Tuning a helical minibinder against a cohesin domain-containing protein

The target is a cohesin domain-containing protein from a Saprospiraceae bacterium: MRGFLFFLCLSGLLLACQNSAPASEQGAETGVTTANQPPQNPNQELRIVLGDQTVQNGQQVCVEVEVHQFQQIMSMQYTLHWDPAVLRFDEVKGMNLKDLSANNFGTNAADQGRLTFSWFDQALKSISLPDGSKIYQVCFTAVGQSGSQSPLYIDGNPVVIEISNAAGEVIGFAARRARVSIP

The starting binder has 73 residues: MEVEEFFEAVEKSVKDEKIKEEVKKLKEKFEKEPSVQKLREIFDVVKNHISEEDKLKVMRLKLIIKQSHPELQ

Folding the sequences together gives this model.
Amino acid sequence: MRGFLFFLCLSGLLLACQNSAPASEQGAETGVTTANQPPQNPNQELRIVLGDQTVQNGQQVCVEVEVHQFQQIMSMQYTLHWDPAVLRFDEVKGMNLKDLSANNFGTNAADQGRLTFSWFDQALKSISLPDGSKIYQVCFTAVGQSGSQSPLYIDGNPVVIEISNAAGEVIGFAARRARVSIP
Amino acid sequence: MEVEEFFEAVEKSVKDEKIKEEVKKLKEKFEKEPSVQKLREIFDVVKNHISEEDKLKVMRLKLIIKQSHPELQ
């Protein structure tokens, strides 16, 4: 089935259907990233929302990292990505989480559109935050032409997605990407 | 270095001989091809078989290694 069987799908005889693209979980929200491996505790999931932004060429824009279901979180790691032809990384700021500083981010490939992240609660007590809490911002200068756009999204390359809770269990993760547009 | 401290903490904390043998096999695999995934596997093997105090110590060392050694991903 590979190929183009977009229109079949049904009964045993074939279709292709609607679901042959096995559109699993991602069909409901465009741009949602999930962890590569099954969690050890599938009943818990950290959610990150990155908000869409509009920015004029040559100006700076910052995208807030907003968390939901941030409950008893012990550690987090992942990689942020964007299109470096459209956005030039400037800095991370607005850190608002215990033990979080600029040192938690790896910037050596920022000119290639990658920012690595690793954090843990140094006291090992875990942290809980209200839904909608903003834990840091990622700031860029718009270097793309008018009419261009870049995603800002999370994946596991090269730092794999792994979130752990107070019990030391790997939990689920879902992240909604941003679109940054230069009008 | 923190990797050596991790294995020392794990080895001191485990009392069950069957778990000790499993840790030894996993340590040999780590030495052949180091990765943070293998440290996670070792932690998962021991975490329900050691004291809470030892679990926190081992967990701290694993997390420090993950943060400070991105090349082990």
């Amino acid at each position: 089935m590979r190929g183009f069987l977009f229109f079949l799908c049904l009964s045993g005889l074939l279709l292709a259907c609607q679901n042959s693209a096995p559109a699993s979980e991602q069909g409901a929200e465009t741009g949602v990233t999930t962890a590569n491996q099954p969690p050890q505790n599938p009943n818990q999931e950290l959610r990150i929302v990155l908000g869409d932004q509009t920015v004029q060429n040559g100006q700076q824009v910052c995208v807030e990292v907003e968390v939901h279901q941030f409950q008893q979180i012990m550690s987090m790691q992942y990689t942020l990505h964007w299109d470096p032809a459209v956005l030039r990384f400037d800095e991370v700021k607005g850190m608002n989480l215990k033990d979080l500083s600029a040192n938690n981010f790896g910037t050596n490939a920022a000119d290639q559109g990658r920012l690595t992240f690793s954090w843990f609660d140094q006291a090992l007590k875990s942290i809980s935050l209200p839904d909608g809490s903003k834990i840091y911002q990622v700031c860029f200068t718009a270097v793309g032409q008018s009419g261009s756009q870049s995603p800002l999204y999370i994946d596991g390359n090269p730092v794999v997605i792994e979130i752990s809770n107070a019990a030391g269990e790997v939990i689920g993760f879902a992240a909604r990407r941003a679109r940054v547009s230069i009008p | 270095m923190e990797v050596e401290e991790f294995f020392e903490a794990v080895e001191k904390s485990v009392k069950d001989e069957k778990i000790k043998e499993e840790v030894k096999k996993l340590k040999e695999k780590f030495e052949k091809e180091p990765s943070v995934q293998k440290l996670r596997e070792i932690f998962d093997v021991v975490k329900n078989h050691i004291s809470e105090e030892d679990k926190l110590k081992v967990m701290r060392l694993k997390l420090i290694i993950k943060q400070s050694h991105p090349e082990l991903q």

The site on the target is built around strands carrying M74, S75, Q77, the run from T116 to F120, and E162. Around them lie a helical stretch with N103 and N104, and loops that supply Q40, Q122 to L124, P158 to V160 and A167 to V170.

The binder meets this surface with its third and fourth helices and its last residue. Each trial alters the best design so far, called the working design. All structures and binding effects here are model predictions, and experiments might show something different.

Trial 1. With K66R in helix 4, the complex is predicted to be tighter than with the starting design. Lysine makes a hydrogen bond to the target's Q77 and a salt bridge to its E162. Arginine keeps both, packs against Q77 and adds a hydrogen bond to the target's S75. Its broad guanidinium group probably suits this polar patch because it can serve several partners at once. K66R enters the working design.

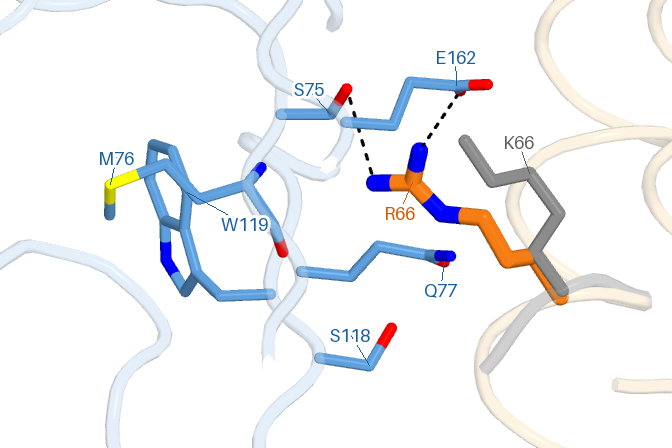
K66R near the target's S75, Q77 and E162, with the old side chain in gray, the new one in orange and target residues in blue. The close-ups each come from a single predicted structure, whose polar contacts are dashed; the text goes by what most predictions agree on, which may be fewer bonds.

Trial 2. The R40Y variant, altered in helix 3, looks like a far worse binder than the working design in the prediction. Arginine forms a salt bridge with the target's E162 and a hydrogen bond to the backbone of its G168. The tyrosine variant cannot be placed reliably on the target. A neutral ring cannot supply the salt bridge, which may explain the drop, and R40 stays.

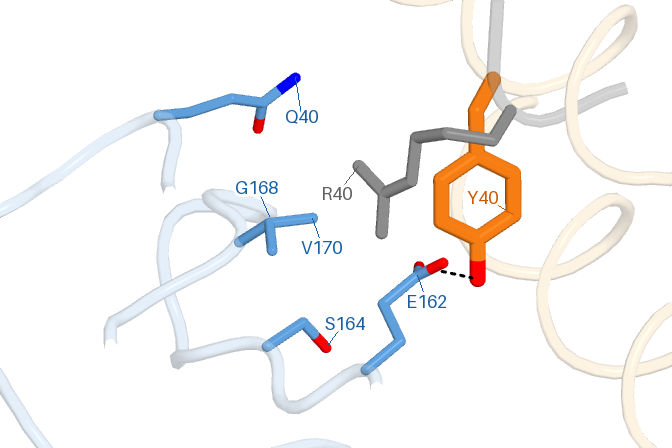
R40Y beside the target's Q40, E162, G168 and V170.

Trial 3. Q73L, at the binder's tip, is compared with the working design, and its computed binding is worse. Glutamine hydrogen-bonds to the target's Q77 while resting against its V159. With leucine, the binding arrangement becomes uncertain. A purely hydrophobic side chain could do the packing but not the hydrogen bonding, a plausible reason for the result. Q73 is kept.

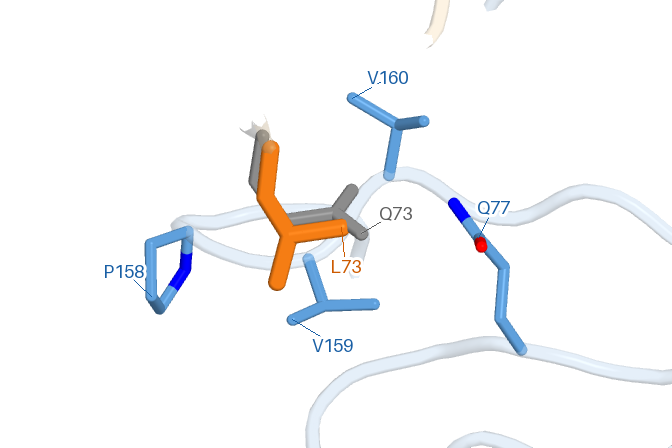
Q73L near the target's Q77 and V159, with the variant laid onto the earlier design's pose.

Trial 4. With D44E in helix 3, the binder is expected to rank below the working design. Both acids hydrogen-bond to the target's Q40, and the binder's R40 even gains packing against the target's E162. The contacts do not explain the decline, and the shorter aspartate remains.

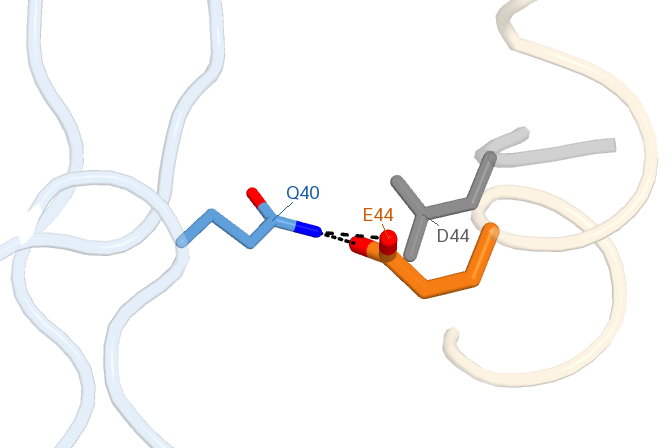
D44E next to the target's Q40.

Trial 5. Pairing Q67F in helix 4 with Q73H gives a complex predicted to be looser than the working design's. Phenylalanine keeps glutamine's packing on the target's F120 and also reaches its N104. Histidine, however, loses the hydrogen bond to the target's Q77 and only grazes V159. The loss at the tip may outweigh the extra packing, though the two effects cannot be separated. Neither substitution is kept.

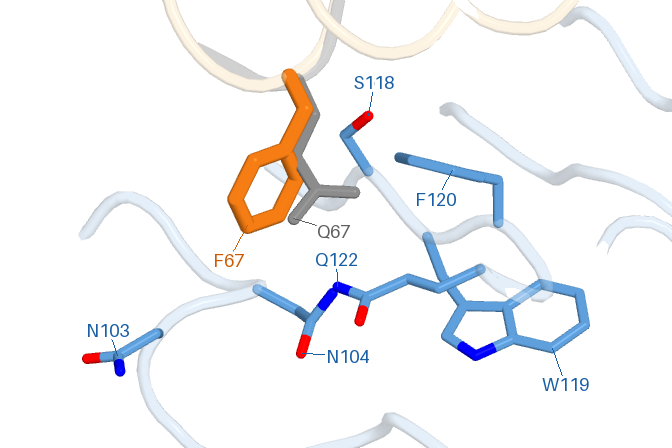
Q67F among the target's N104, S118, W119 and F120.

Trial 6. The L63S variant looks, in the model, like a much poorer binder than the working design. Leucine, in the middle of helix 4, lies against the ring of the target's F120, and the serine variant finds no dependable fit. Small, polar serine probably leaves that hydrophobic surface poorly covered. L63 stays.

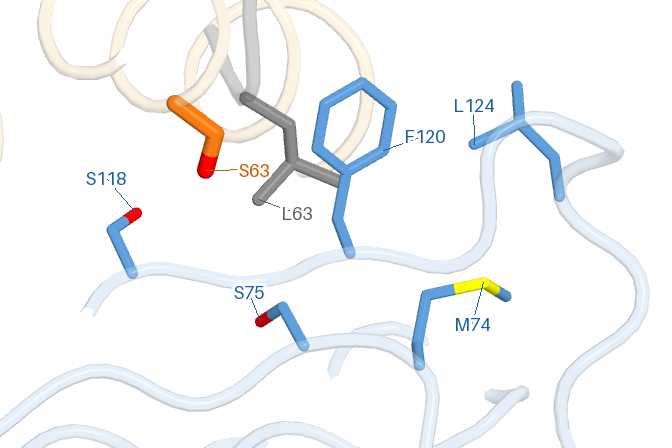
L63S facing the target's M74, S75 and F120.

Trial 7. K55Q in helix 4 is tested together with Q73L, and predicted binding is worse than the working design's. K55 donates a hydrogen bond to the backbone of the target's A167, and Q73 contacts its Q77 and V159. How the double variant sits is unclear. Q73L is already unfavorable alone, so this says little about K55Q, and both are dropped.

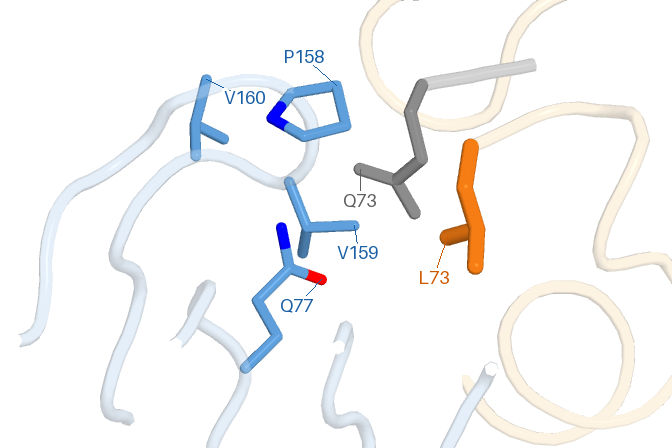
Q73L with the target's Q77, P158, V159 and V160.

Trial 8. With L56R, early in helix 4, the binder is predicted to rank above the working design. Leucine only brushes the target's L124. Arginine packs against it and hydrogen-bonds to the backbone of both A123 and L124. The likely advantage is reach: a long hydrocarbon stem lies along the target's leucine while the tip finds the loop's carbonyl oxygens. L56R is carried forward.

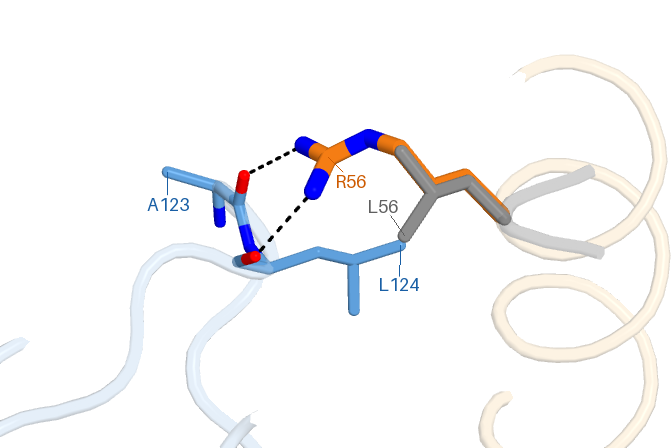
L56R alongside the target's A123 and L124.

Trial 9. The complex bearing Q73I is predicted to be far looser than the working design's. Isoleucine makes only faint contact with the target's Q77, giving up the hydrogen bond there and the packing on V159. The binder's Q67 also comes away from the target's S118. Together with the leucine and histidine variants, this suggests that the tip benefits from glutamine's flexible reach and amide group. Q73 remains.

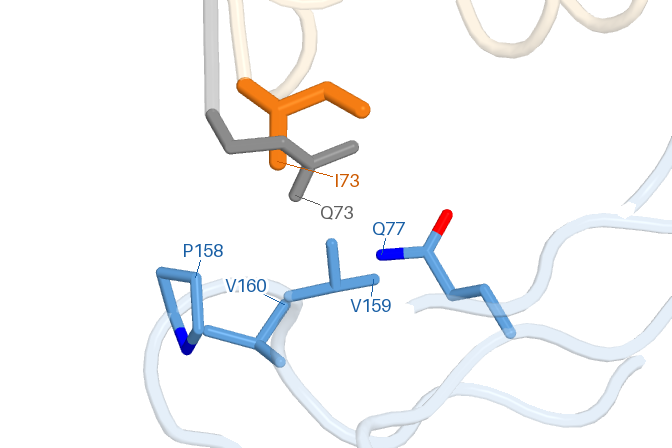
Q73I near the target's Q77, P158 and V159.

Trial 10. The variant combining K62I and L63M in helix 4 looks like a far worse binder than the working design by computation. Beforehand, K62 is just within reach of the target's E162, and L63 packs on its S75 and F120. Afterward, the model cannot settle on an arrangement. Removing a positive charge near E162 could be responsible, as could trading leucine's branched shape for flexible methionine. Both substitutions are discarded.

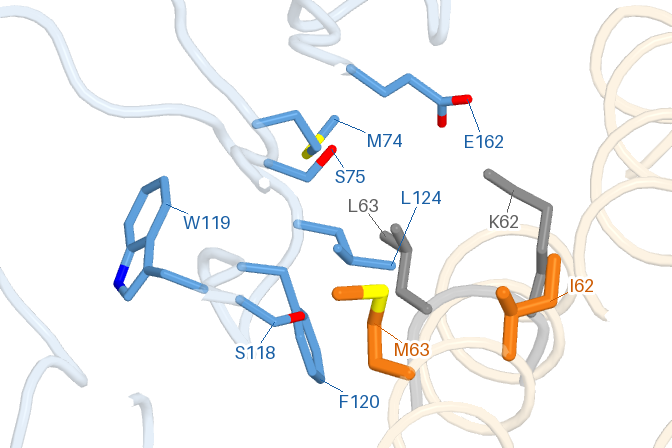
K62I and L63M opposite the target's S75, F120 and E162.

Trial 11. Q67V is weighed against the working design, and its predicted binding is much worse. Glutamine packs on the target's S118 and F120, whereas the valine variant has no trustworthy placement. Valine is shorter and less favorable in a helix, but without a reliable structure the cause stays open. The working design is unchanged.

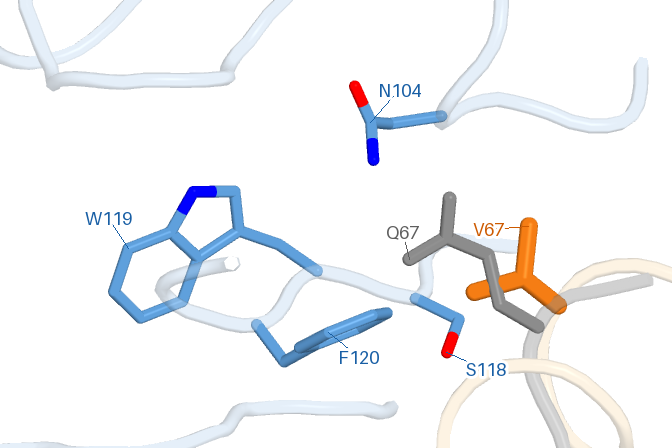
Q67V beside the target's S118, W119 and F120.

Trial 12. With I64E and Q67V together, the binder is expected to rank above the working design. Glutamate packs on the target's F120 as isoleucine did, and valine adds the target's W119 to glutamine's contacts with S118 and F120. In helix 3, Q37 gains a hydrogen bond to the target's Q77 and packing on its V160, while R40 packs on its E162. The binder's R66, meanwhile, loses its hydrogen bonds and salt bridge.

Since Q67V alone fares badly on the same background, I64E makes the difference when valine is present, although it is not tested by itself. Its own contact is unchanged, so the effect may be indirect, perhaps through how helix 4 settles. Both substitutions join the working design.

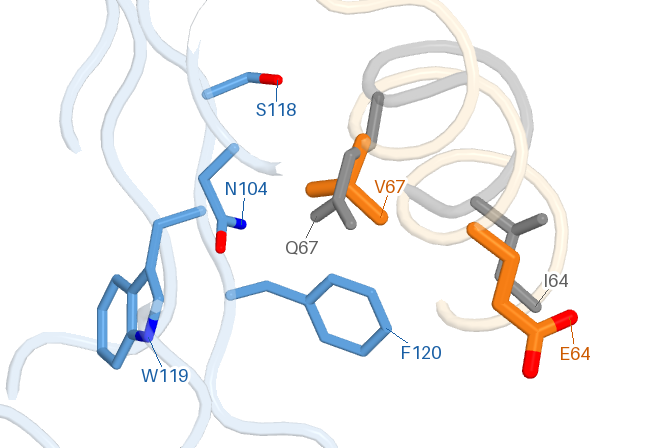
I64E and Q67V around the target's S118, W119 and F120.

Trial 13. With R56E and P70R, at opposite ends of helix 4, the modelled complex is far looser than the working design's. Glutamate still packs on the target's L124. Proline packs on the target's F105 and G106, with a backbone hydrogen bond to T116. Arginine in its place touches F105 and T116 through S118, and hydrogen-bonds to T116 and the backbone of N103 and F105.

Elsewhere, the binder's R66 regains its links to the target's Q77 and E162, but Q37 and K55 lose their hydrogen bonds. An acid near the loop's carbonyls or excess bulk at position 70 might be at fault, though the contacts leave this unresolved. Neither substitution is kept.

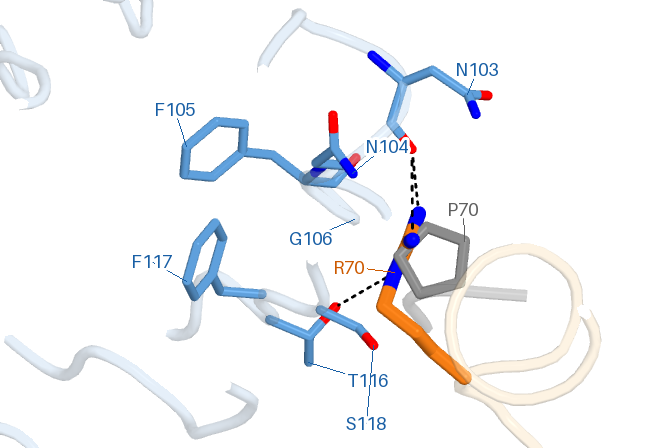
P70R among the target's N103, F105, T116, F117 and S118.

Trial 14. The variant with R60N and R66S in helix 4 is predicted to be a much weaker binder than the working design. R60 hydrogen-bonds to the backbone of the target's Q122 and packs on its L124. R66 lies against the target's Q77, S118 and V159, with a backbone hydrogen bond to S118. No convincing placement emerges for the variant. The shorter, neutral side chains probably cannot span these gaps, though either could account for the result. Both arginines stay.

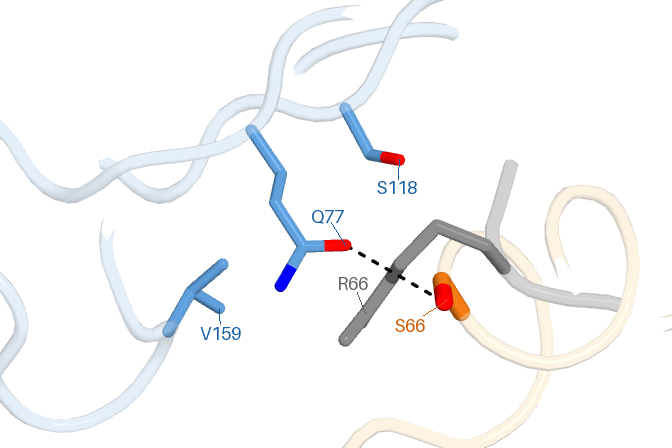
R66S near the target's Q77, S118 and V159.

Trial 15. K62Y with P70A is assessed against the working design, and its computed binding is better. Tyrosine replaces lysine's salt bridge to the target's E162 with a hydrogen bond and packing on the same residue. Alanine keeps the backbone hydrogen bond to the target's T116, but rests on S118 and V159 instead of F105 and G106.

The binder also shifts on the target. Its R40 gains hydrogen bonds to the target's Q40 and G168 backbone, plus packing on V170, while Q37 loses its bond to Q77 and R66 leaves S118. Removing proline may relax the end of helix 4, and tyrosine offers a broad packing surface, but neither can be credited alone. Both are carried forward.

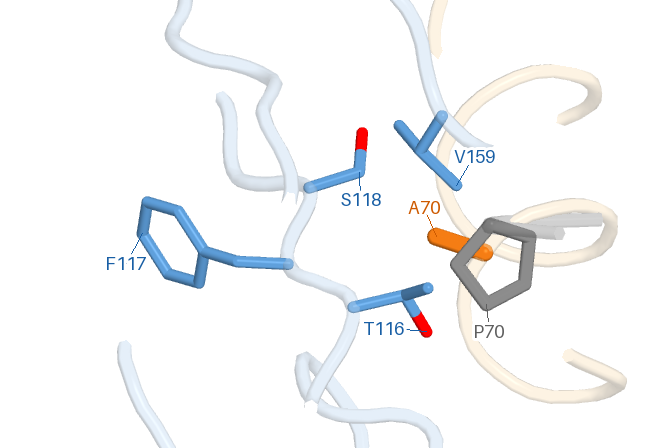
P70A near the target's T116, S118 and V159, with the old binder laid onto the new pose.

Trial 16. With M1F and E71D, the binder is predicted to rank far below the working design. Position 1 makes no steady contact with the target as either residue. E71, late in helix 4, packs on the target's N103, whereas the shorter aspartate only skims N103, N104 and F105. The binder's R40 and Q73 also lose their packing on the target's V170 and P158, respectively. E71D is the more obvious suspect, but an indirect effect of M1F cannot be excluded. Both are set aside.

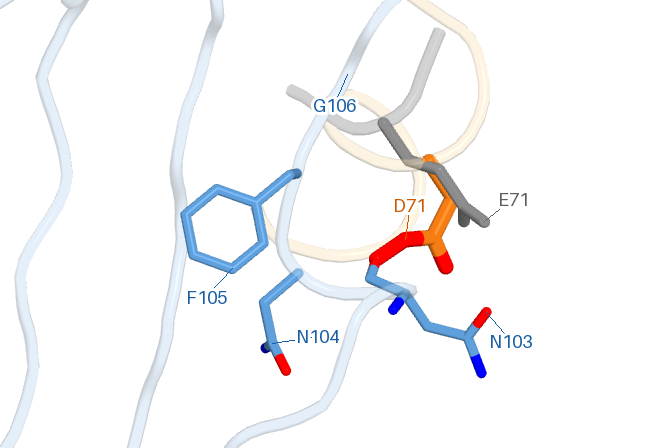
E71D beside the target's N103, N104 and F105.

The best design overall comes from trial 15 and carries L56R, K62Y, I64E, K66R, Q67V and P70A. It is predicted to bind far better than the starting design, with a confidently modelled interface.

Its sequence is: MEVEEFFEAVEKSVKDEKIKEEVKKLKEKFEKEPSVQKLREIFDVVKNHISEEDKRKVMRLYLEIRVSHAELQ

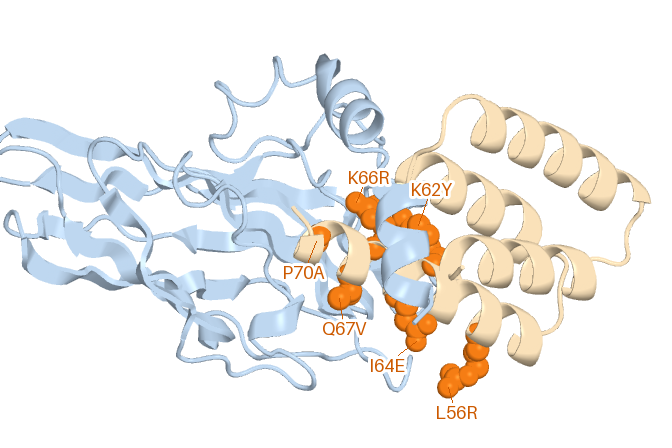
The whole final complex, with the target in pale blue, the binder in pale orange and side chains that differ from the start as orange spheres.

For this target, the predictions favor a compact packing core ringed by long polar side chains. At the core, the binder's L63 and V67 cover the target's F120, with valine favored only in company with E64. Around the target's E162, the binder's R40 and R66 form salt bridges in the final model, and Y62 adds a hydrogen bond and packing. The target's loop from Q122 to L124 suits arginines at binder positions 56 and 60, which both pack and bond to its backbone.

At the edges, the predictions favor keeping the binder's short D44 by the target's Q40, E71 by N103 and Q73 at the tip, although Q73 ends up packing on the target's T116 and P158 rather than bonding to Q77. Alanine at position 70 is favored as a pair with Y62.

The predictions argue against tyrosine at binder position 40, glutamate at 44, serine at 63, leucine or isoleucine at 73, and shortening R60 and R66 together. They also favor judging each substitution in context, since added contacts can accompany weaker predicted binding, and a change that is unfavorable alone can be part of a favorable pair.